# An antibody against a plasmid stabilization protein, edit by edit

The surface we are looking at is mostly helical, a run of aromatic and aliphatic side chains broken by acidic residues and bordered by arginines. It belongs to a plasmid stabilization protein from Alphaproteobacteria, and the binder covering it is an antibody Fv.

Here is the target: MPRILRRPLFVEDLYATWTFIASDNESAANHLLSELEDRYRMLAELPQLGTRRFNRYPSLRLFPFRRYLIIYQPLDTGDGIELIRLLHAARDYRRFFDD

And here is the starting antibody: VH: QVQLVQSGAEVKKPGSSVKVSCKASGYTFDDYNISWVRQAPGQGLEYLGIIFPIYDFANYNEKFKGRVTITADKSTSTAYMELSSLRSEDTAVYYCARIIVRDDSSGLGTAVWGQGTMVTVSS VL: DVVMTQSPLSLPVTLGQPASISCRSSQSVEELEGIKMLYWFQQRPGQSPRRLIYEVSNRDSGVPDRFSGSGSGTDFTLKISRVEAEDVGVYYCMQLSKTPHTFGQGTKLEIK

The two are predicted to dock like this:
């Protein structure tokens, strides 16, 4: 059974995204969450689907979905994924991973 | 360590406005959301709103619609709450806080409250 | 708005005895992707609130293991297995699943 772990910042991102959309349309926000959940399950089964885009963080993968980017990594144990960030695609996501 | 430091106490007349600052330190300001909560003397806690710096977006308690504005200045890592058209019922301690965060024992995931800012509205 | 109702509002307890605080919501506290946004705070006299429990049952670092949270749906509980003098203060539950976020009225814990 694949595991889906969520980092603290992913939960912050998720809540911010839901609230931002729900301010105009709660049904659309909840529908997006449902579609995102389907994507997490797919990535947990097939962790290599996302693209490696981060030289400093070679385990990180990026998977685009609609106007969002799911940033995650396969678990070292091989039985799932860890969700790292959820960012709107228009943002410069590289600045969140530069030190 | 993660800290939220608020501006000092204020005494205001009815009908005026107050702007409370909340300076964040010890973490990346854009990464975490900041809630504003107040507490009237001898009373419970009341939510005013939350700022999402990553989106430059604030969500408000509709009870305060049109009177509260919550903003953030990323360059100074400071959040602000401004309450206008003050009434005596607005006399309270005003807090900023990081509330949603999951604790990961690293210190960066710590829930933190500011020290509070007493706002007294009197004629 | 989701109304959070705490019981009891005043809780005198003998040192070393257990305490239990109930928090009931007017609507089910819905999950955000399996995450139940129900939190507990402690406010000691003259201090800012401090978070004790996040997401129903997870203790913050530095919170003694005599504190535990539980519940689901509309019913949530904070328990203190053995009350100590430092536990005096007001306890609040808070839901964050719906805006506006709402607190319970608070439960004042005192030593008899």
């Amino acid at each position: 059974m694949p595991r889906i772990l969520r980092r603290p910042l992913f939960v912050e991102d998720l809540y911010a995204t839901w609230t931002f959309i729900a301010s105009d349309n709660e049904s659309a926000a909840n529908h997006l969450l449902s579609e995102l959940e389907d994507r997490y399950r797919m990535l947990a089964e097939l962790p290599q689907l996302g693209t490696r885009r981060f030289n400093r963080y070679p385990s990180l993968r990026l998977f685009p979905f609609r106007r969002y980017l799911i940033i995650y990594q396969p678990l070292d144990t091989g039985d799932g994924i860890e969700l790292i960030r959820l960012l709107h695609a228009a943002r410069d996501y590289r600045r969140f991973f530069d030190d | 360590q993660v800290q939220l430091v608020q501006s000092g106490a204020e005494v205001k007349k009815p009908g005026s406005s107050v702007k409370v600052s909340c300076k964040a330190s010890g973490y990346t300001f854009d990464d975490y959301n900041i809630s504003w909560v107040r507490q009237a003397p001898g009373q419970g806690l009341e939510y005013l709103g939350i700022i999402f710096p990553i989106y430059d977006f604030a969500n408000y308690n509709e009870k305060f619609k049109g009177r509260v504005t919550i903003t953030a200045d990323k360059s100074t890592s400071t959040a602000y709450m401004e309450l206008s058209s003050l009434r005596s019922e607005d006399t309270a301690v005003y807090y900023c806080a990081r509330i949603i965060v999951r604790d990961d024992s690293s210190g960066l995931g710590t829930a933190v409250w500011g020290q509070g800012t007493m706002v007294t509205v009197s004629s | 708005d989701v109304v959070m109702t705490q019981s009891p509002l005043s809780l005198p307890v003998t040192l070393g005895q257990p305490a239990s605080i109930s928090c009931r919501s007017s609507q089910s506290v819905e999950e955000l992707e399996g995450i139940k946004m129900l939190y507990w705070f402690q406010q000691r006299p003259g201090q800012s609130p401090r978070r004790l429990i996040y997401e129903v049952s997870n203790r913050d670092s530095g919170v003694p293991d005599r504190f535990s949270g539980s519940g689901s749906g509309t019913d949530f509980t904070l328990k203190i297995s053995r009350v100590e003098a430092e536990d005096v203060g007001v306890y609040y539950c808070m839901q964050l699943s719906k805006t506006p976020h709402t607190f319970g009225q608070g439960t004042k814990l005192e030593i008899k």

Every structure and every effect on binding you will meet comes from computation, with nothing measured in the laboratory. Residues are numbered sequentially along each chain, without an antibody numbering scheme. Each mutant is built on and compared with the best design so far, which we call the template.

## The heavy-chain loops along the helix

We begin with heavy-chain Y32W and light-chain H101Y, and this mutant ranks lower. The tryptophan keeps the tyrosine's contacts with target Leu9 and Glu12 and adds Pro8, while light-chain Tyr101 hydrogen-bonds to target Tyr15 as the histidine does. Elsewhere, heavy-chain Val101 loses its backbone hydrogen bond to target Glu12, and light-chain Lys98 its salt bridge to target Glu26. The larger rings may be nudging their neighbours.

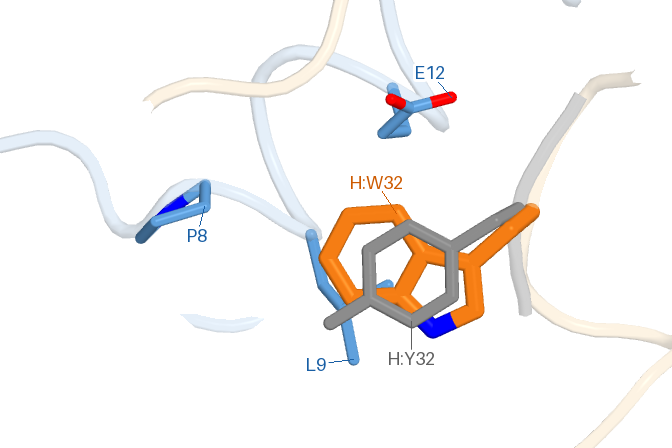
Heavy-chain Y32W, with the old side chain in gray, the new one in orange, and target Pro8, Leu9 and Glu12 in blue. These views use one predicted model apiece and draw its polar contacts as dashes; the text counts only contacts that most of the models share.

Now take heavy-chain F52L alone: predicted binding is greatly reduced. In the template, the phenylalanine lies against target Tyr15, Ala16 and Thr19. The mutant cannot be placed reliably on the target, so we can only infer that this template depends on the ring's broad contact.

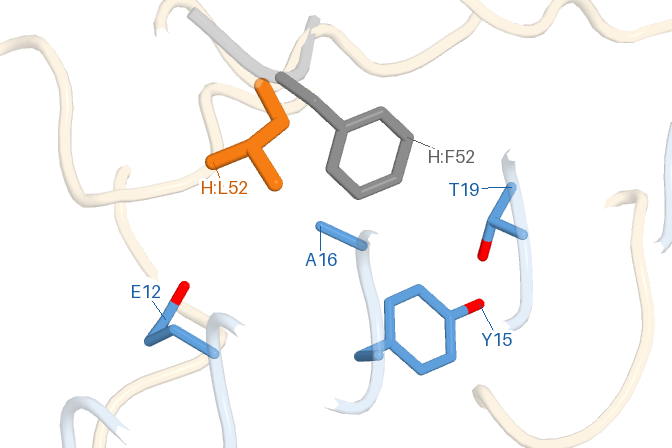
Heavy-chain F52L laid onto the template's pose, with target Glu12, Tyr15, Ala16 and Thr19.

Heavy-chain D31L with F57Y ranks far worse. The template's Asp31 touches target Leu9 and pairs with Arg85, and its Phe57 rests on target Phe20. Leucine cannot form that salt bridge, which is a plausible cost, but with two edits and an uncertain structure we cannot assign the blame.

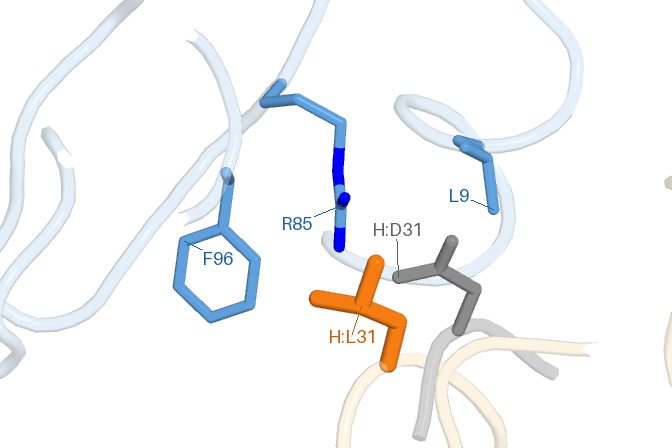
Heavy-chain D31L beside target Leu9, Arg85 and Phe96.

With heavy-chain Y32P, predicted binding is reduced. Proline gives up the tyrosine's packing on target Leu9 and Glu12, and its neighbour, heavy-chain Asp31, lets go of target Leu9 and Arg85. New contacts, including a salt bridge from heavy-chain Arg98 to target Glu12, apparently do not compensate.

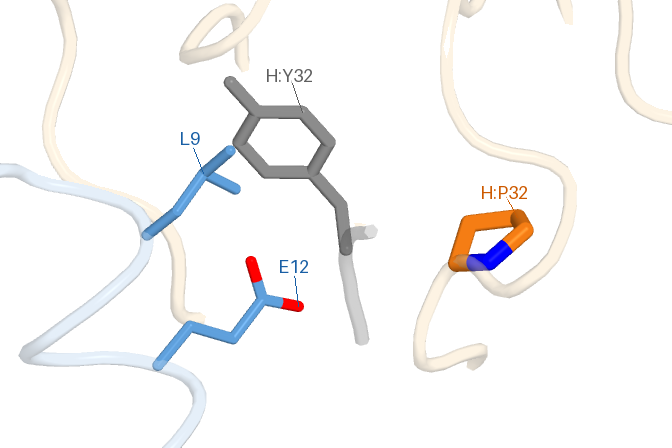
Heavy-chain Y32P with target Leu9 and Glu12.

Next, heavy-chain N33D comes with F52L, and the pair ranks far lower, with no dependable structure. The template's Asn33 hydrogen-bonds to target Glu12, so aspartate would put two negative charges together. But F52L alone already costs a great deal here, and we cannot tell what N33D adds.

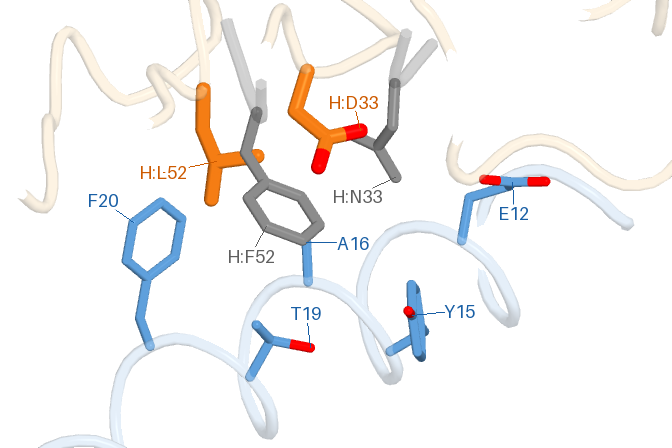
Heavy-chain F52L and N33D among target Glu12, Tyr15, Ala16, Thr19 and Phe20.

Combine heavy-chain D31R and R102Y, and predicted binding is sharply reduced. The first edit puts a positive charge where aspartate pairs with target Arg85. The second removes an arginine that hydrogen-bonds to the backbone of target Arg6 and touches Pro8 and Val11. Either could hurt, and the modelled complex is too uncertain to decide.

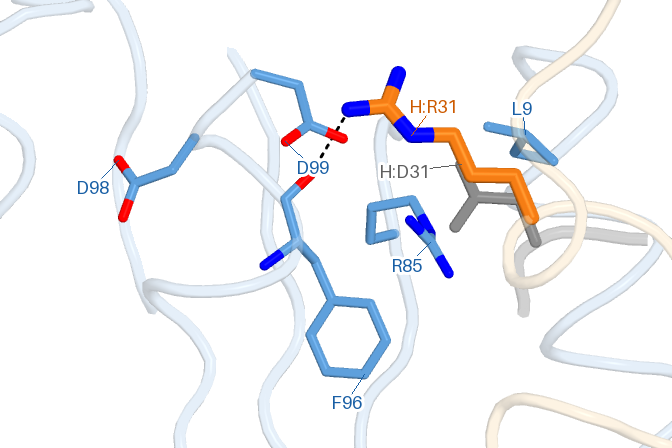
Heavy-chain D31R near target Leu9, Arg85 and Phe96.

## The arginine-rich edge and the adjoining helix

Heavy-chain D30I leaves predicted binding about unchanged. The aspartate's salt bridge to target Arg95 goes, and isoleucine only grazes Arg95 and Phe96. That bridge seems dispensable, as charge pairs often are when water competes for them.

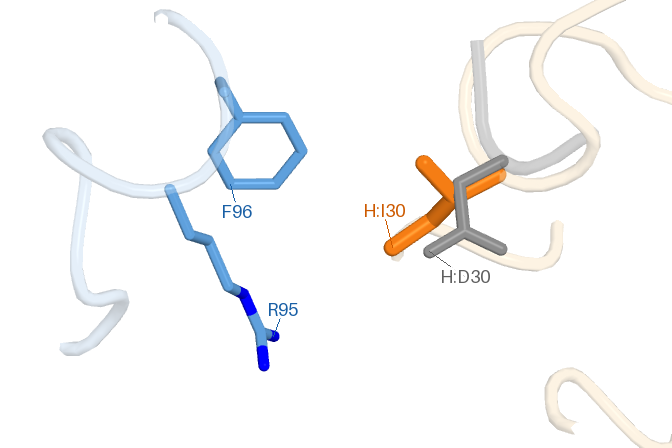
Heavy-chain D30I with target Arg95 and Phe96.

The mutant carrying heavy-chain I54F and Y55F ranks worse. In the template, Ile54 touches target Phe96 and makes a backbone hydrogen bond with Arg91, while Tyr55 packs against target Ala16, Thr17 and His88. The tyrosine also hydrogen-bonds to Thr17, so losing its hydroxyl may matter, though we have no trustworthy new contacts to check.

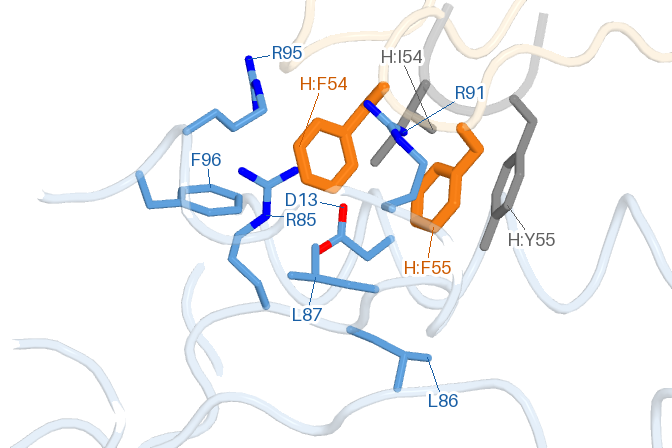
Heavy-chain I54F and Y55F near target Asp13, Arg85, Arg91, Arg95 and Phe96.

What about heavy-chain F52W? It ranks far lower, and its position on the target is unresolved. Tryptophan may be too bulky for the space phenylalanine occupies against target Tyr15, Ala16 and Thr19; being aromatic is evidently not enough.

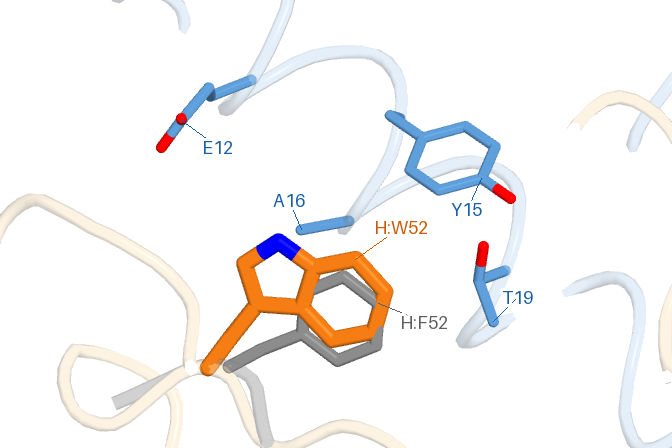
Heavy-chain F52W with target Glu12, Tyr15, Ala16 and Thr19.

Heavy-chain D30Q with I54Y ranks about level with the template. Glutamine trades the salt bridge to target Arg95 for a glancing touch. Tyrosine keeps the backbone hydrogen bond with target Arg91 and packs against both Arg91 and Phe96. So a ring can fit at heavy-chain position 54, which hints that Y55F is the costlier partner of I54F.

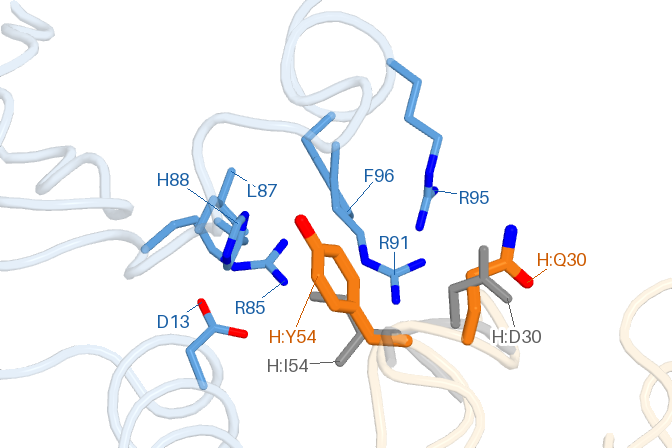
Heavy-chain I54Y and D30Q beside target His88, Arg91, Arg95 and Phe96.

Pair heavy-chain F52R with light-chain K98R, and predicted binding is greatly reduced. The light-chain edit preserves the charge that pairs with target Glu26, whereas the heavy-chain edit brings a charge into a largely nonpolar contact around target Ala16. F52R is the likelier cause, but there is no reliable structure to confirm it.

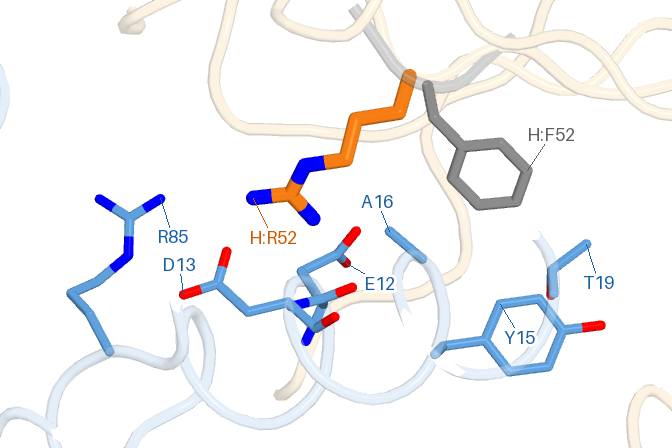
Heavy-chain F52R laid onto the template's pose, near target Glu12, Tyr15, Ala16 and Thr19.

## The light chain around target Tyr15 and Trp18

Light-chain L32W and H101M together rank higher, and this mutant becomes the template. Tryptophan meets the same target residues as leucine, namely Leu14, Tyr15, Trp18 and Leu33, and probably covers that hydrophobic patch more fully. Methionine loses the histidine's hydrogen bond to target Tyr15 and hardly reaches the ring. This comparison alone cannot divide the credit.

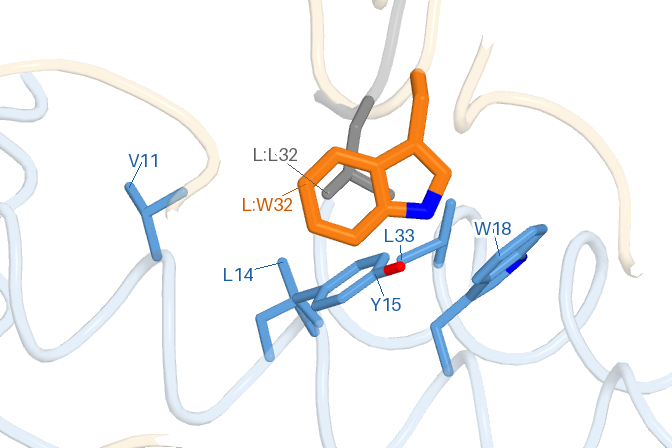
Light-chain L32W among target Val11, Leu14, Tyr15, Trp18 and Leu33.

Light-chain M101H puts the histidine back, and predicted binding is improved. Its hydrogen bond to target Tyr15 returns, as does a backbone hydrogen bond from light-chain Leu96, so that tyrosine appears to favor polar partners here. We carry this mutant forward. It differs from the start only by light-chain L32W, so we can now credit the tryptophan with a gain of its own.

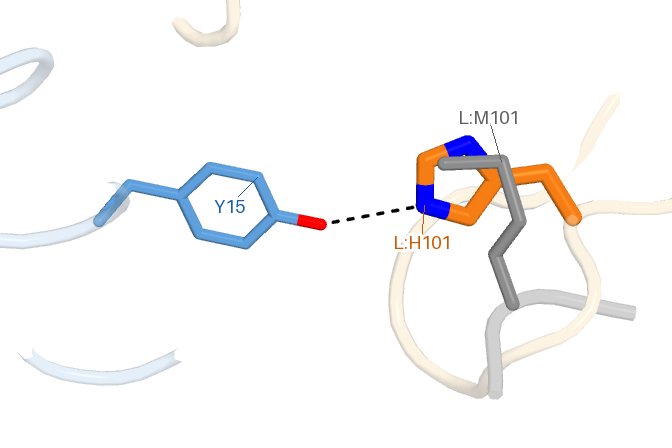
Light-chain M101H with target Tyr15.

Heavy-chain L108P with light-chain W32L ranks far worse. Neither residue at heavy-chain position 108 holds a stable contact with the target. On the light chain, leucine touches target Tyr15, Trp18 and Leu33 but lacks the tryptophan's contact with Leu14. Losing the large ring probably accounts for some of the drop, although proline could also disturb its own loop.

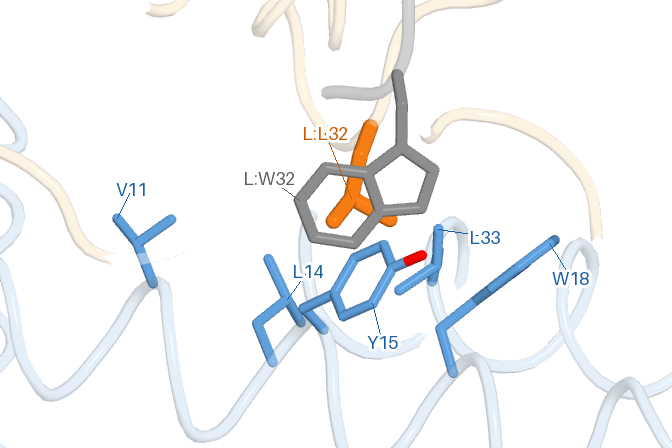
Light-chain W32L among target Val11, Leu14, Tyr15, Trp18 and Leu33.

After light-chain E33N, predicted binding is essentially unchanged, and we keep the template. Asparagine packs against target Leu14 and Leu33 just as glutamate does. It also removes a negative charge near target Glu37, with no evident net benefit.

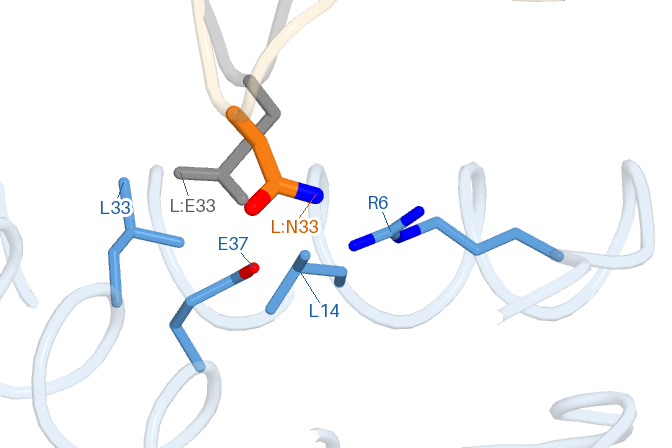
Light-chain E33N with target Arg6, Leu14, Leu33 and Glu37.

## Both chains, from target Arg6 to Ser23

Heavy-chain Y32I ranks lower. Like proline, isoleucine fails to keep the tyrosine's packing on target Leu9 and Glu12, and heavy-chain Val101 loses its backbone hydrogen bond to Glu12. That bond also disappears in the proline and tryptophan mutants, suggesting that tyrosine best fits both the target and the neighbouring loop.

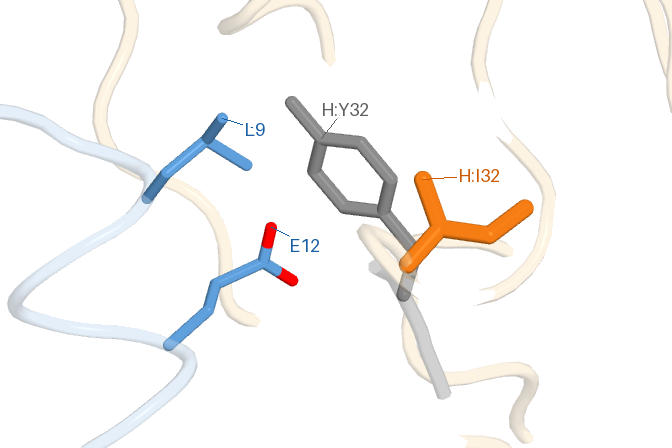
Heavy-chain Y32I with target Leu9 and Glu12.

Now heavy-chain F52L comes with light-chain T99L, and the mutant ranks better, becoming the template. Light-chain Leu99 reaches target Trp18, Thr19 and Ala22, where threonine makes no lasting contact. Heavy-chain Leu52 keeps target Ala16 and Thr19 and exchanges Tyr15 for Phe20, and heavy-chain Asn59 gains a hydrogen bond to target Ser23. Remember that F52L alone ranks far worse in the starting design. Light-chain Trp32 and Leu99 may supply enough grip to accommodate it, but no mutant separates the two new edits on this template.

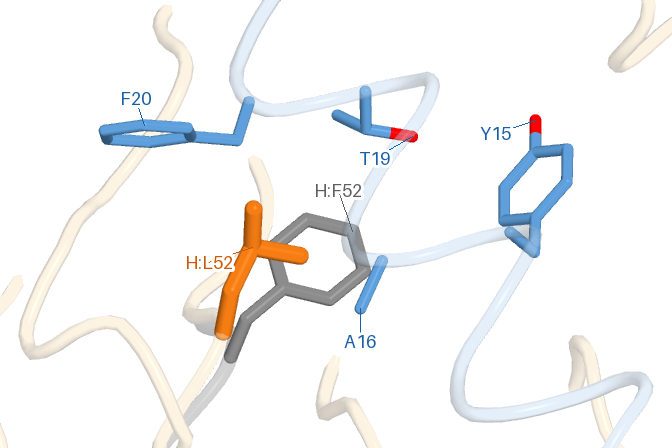
Heavy-chain F52L with target Tyr15, Ala16, Thr19 and Phe20.

With light-chain E33I, the mutant ranks about the same, so the template stays. Isoleucine keeps the contact with target Leu14 and replaces the salt bridge to Arg6 with a backbone hydrogen bond. Once again, the charge at this position seems to matter little.

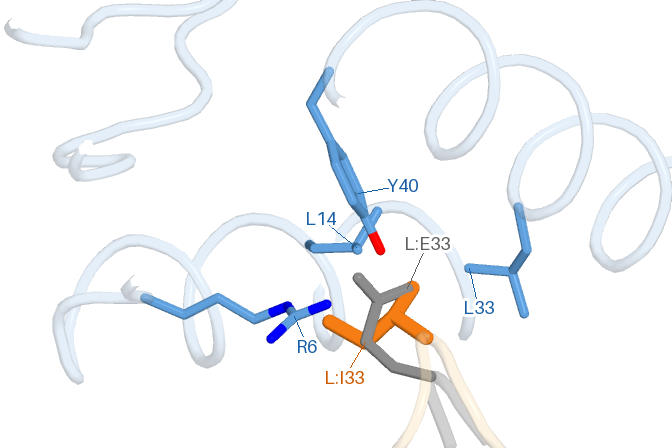
Light-chain E33I with target Arg6, Leu14, Leu33 and Tyr40.

## The whole interface

The best design overall carries heavy-chain F52L and light-chain L32W and T99L. It ranks far higher than the start, and its interface is predicted with confidence.

Here is its sequence: VH: QVQLVQSGAEVKKPGSSVKVSCKASGYTFDDYNISWVRQAPGQGLEYLGIILPIYDFANYNEKFKGRVTITADKSTSTAYMELSSLRSEDTAVYYCARIIVRDDSSGLGTAVWGQGTMVTVSS VL: DVVMTQSPLSLPVTLGQPASISCRSSQSVEEWEGIKMLYWFQQRPGQSPRRLIYEVSNRDSGVPDRFSGSGSGTDFTLKISRVEAEDVGVYYCMQLSKLPHTFGQGTKLEIK

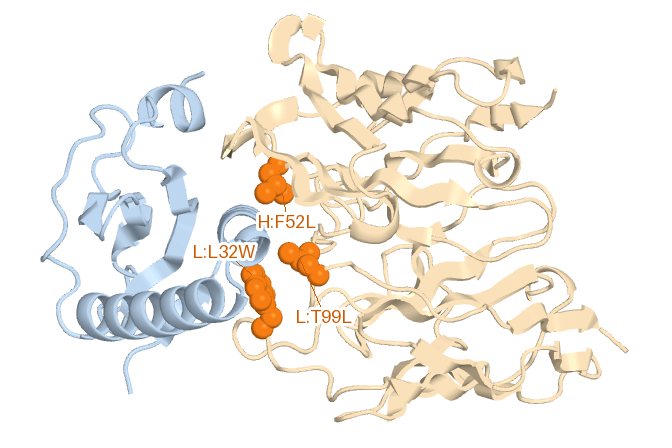
The final complex, with the target in pale blue, the binder in pale orange, and side chains that differ from the start as orange spheres.

So what does this target want? The predictions favor broad hydrophobic cover of its helix, with light-chain Trp32 over target Leu14, Tyr15 and Trp18, and light-chain Leu99, in company with heavy-chain Leu52, around target Thr19. They also favor light-chain His101 as a hydrogen-bond partner for target Tyr15, and heavy-chain Tyr32 against target Leu9 and Glu12. Heavy-chain Asp31, Asn33, Tyr55 and Arg102 look worth keeping, though that evidence comes only from paired edits.

There is more freedom at heavy-chain position 30, light-chain position 33 and probably heavy-chain position 54. At heavy-chain position 52, the predictions favor a nonpolar side chain of moderate size. They argue against tryptophan or arginine there, and against leucine without the added light-chain packing.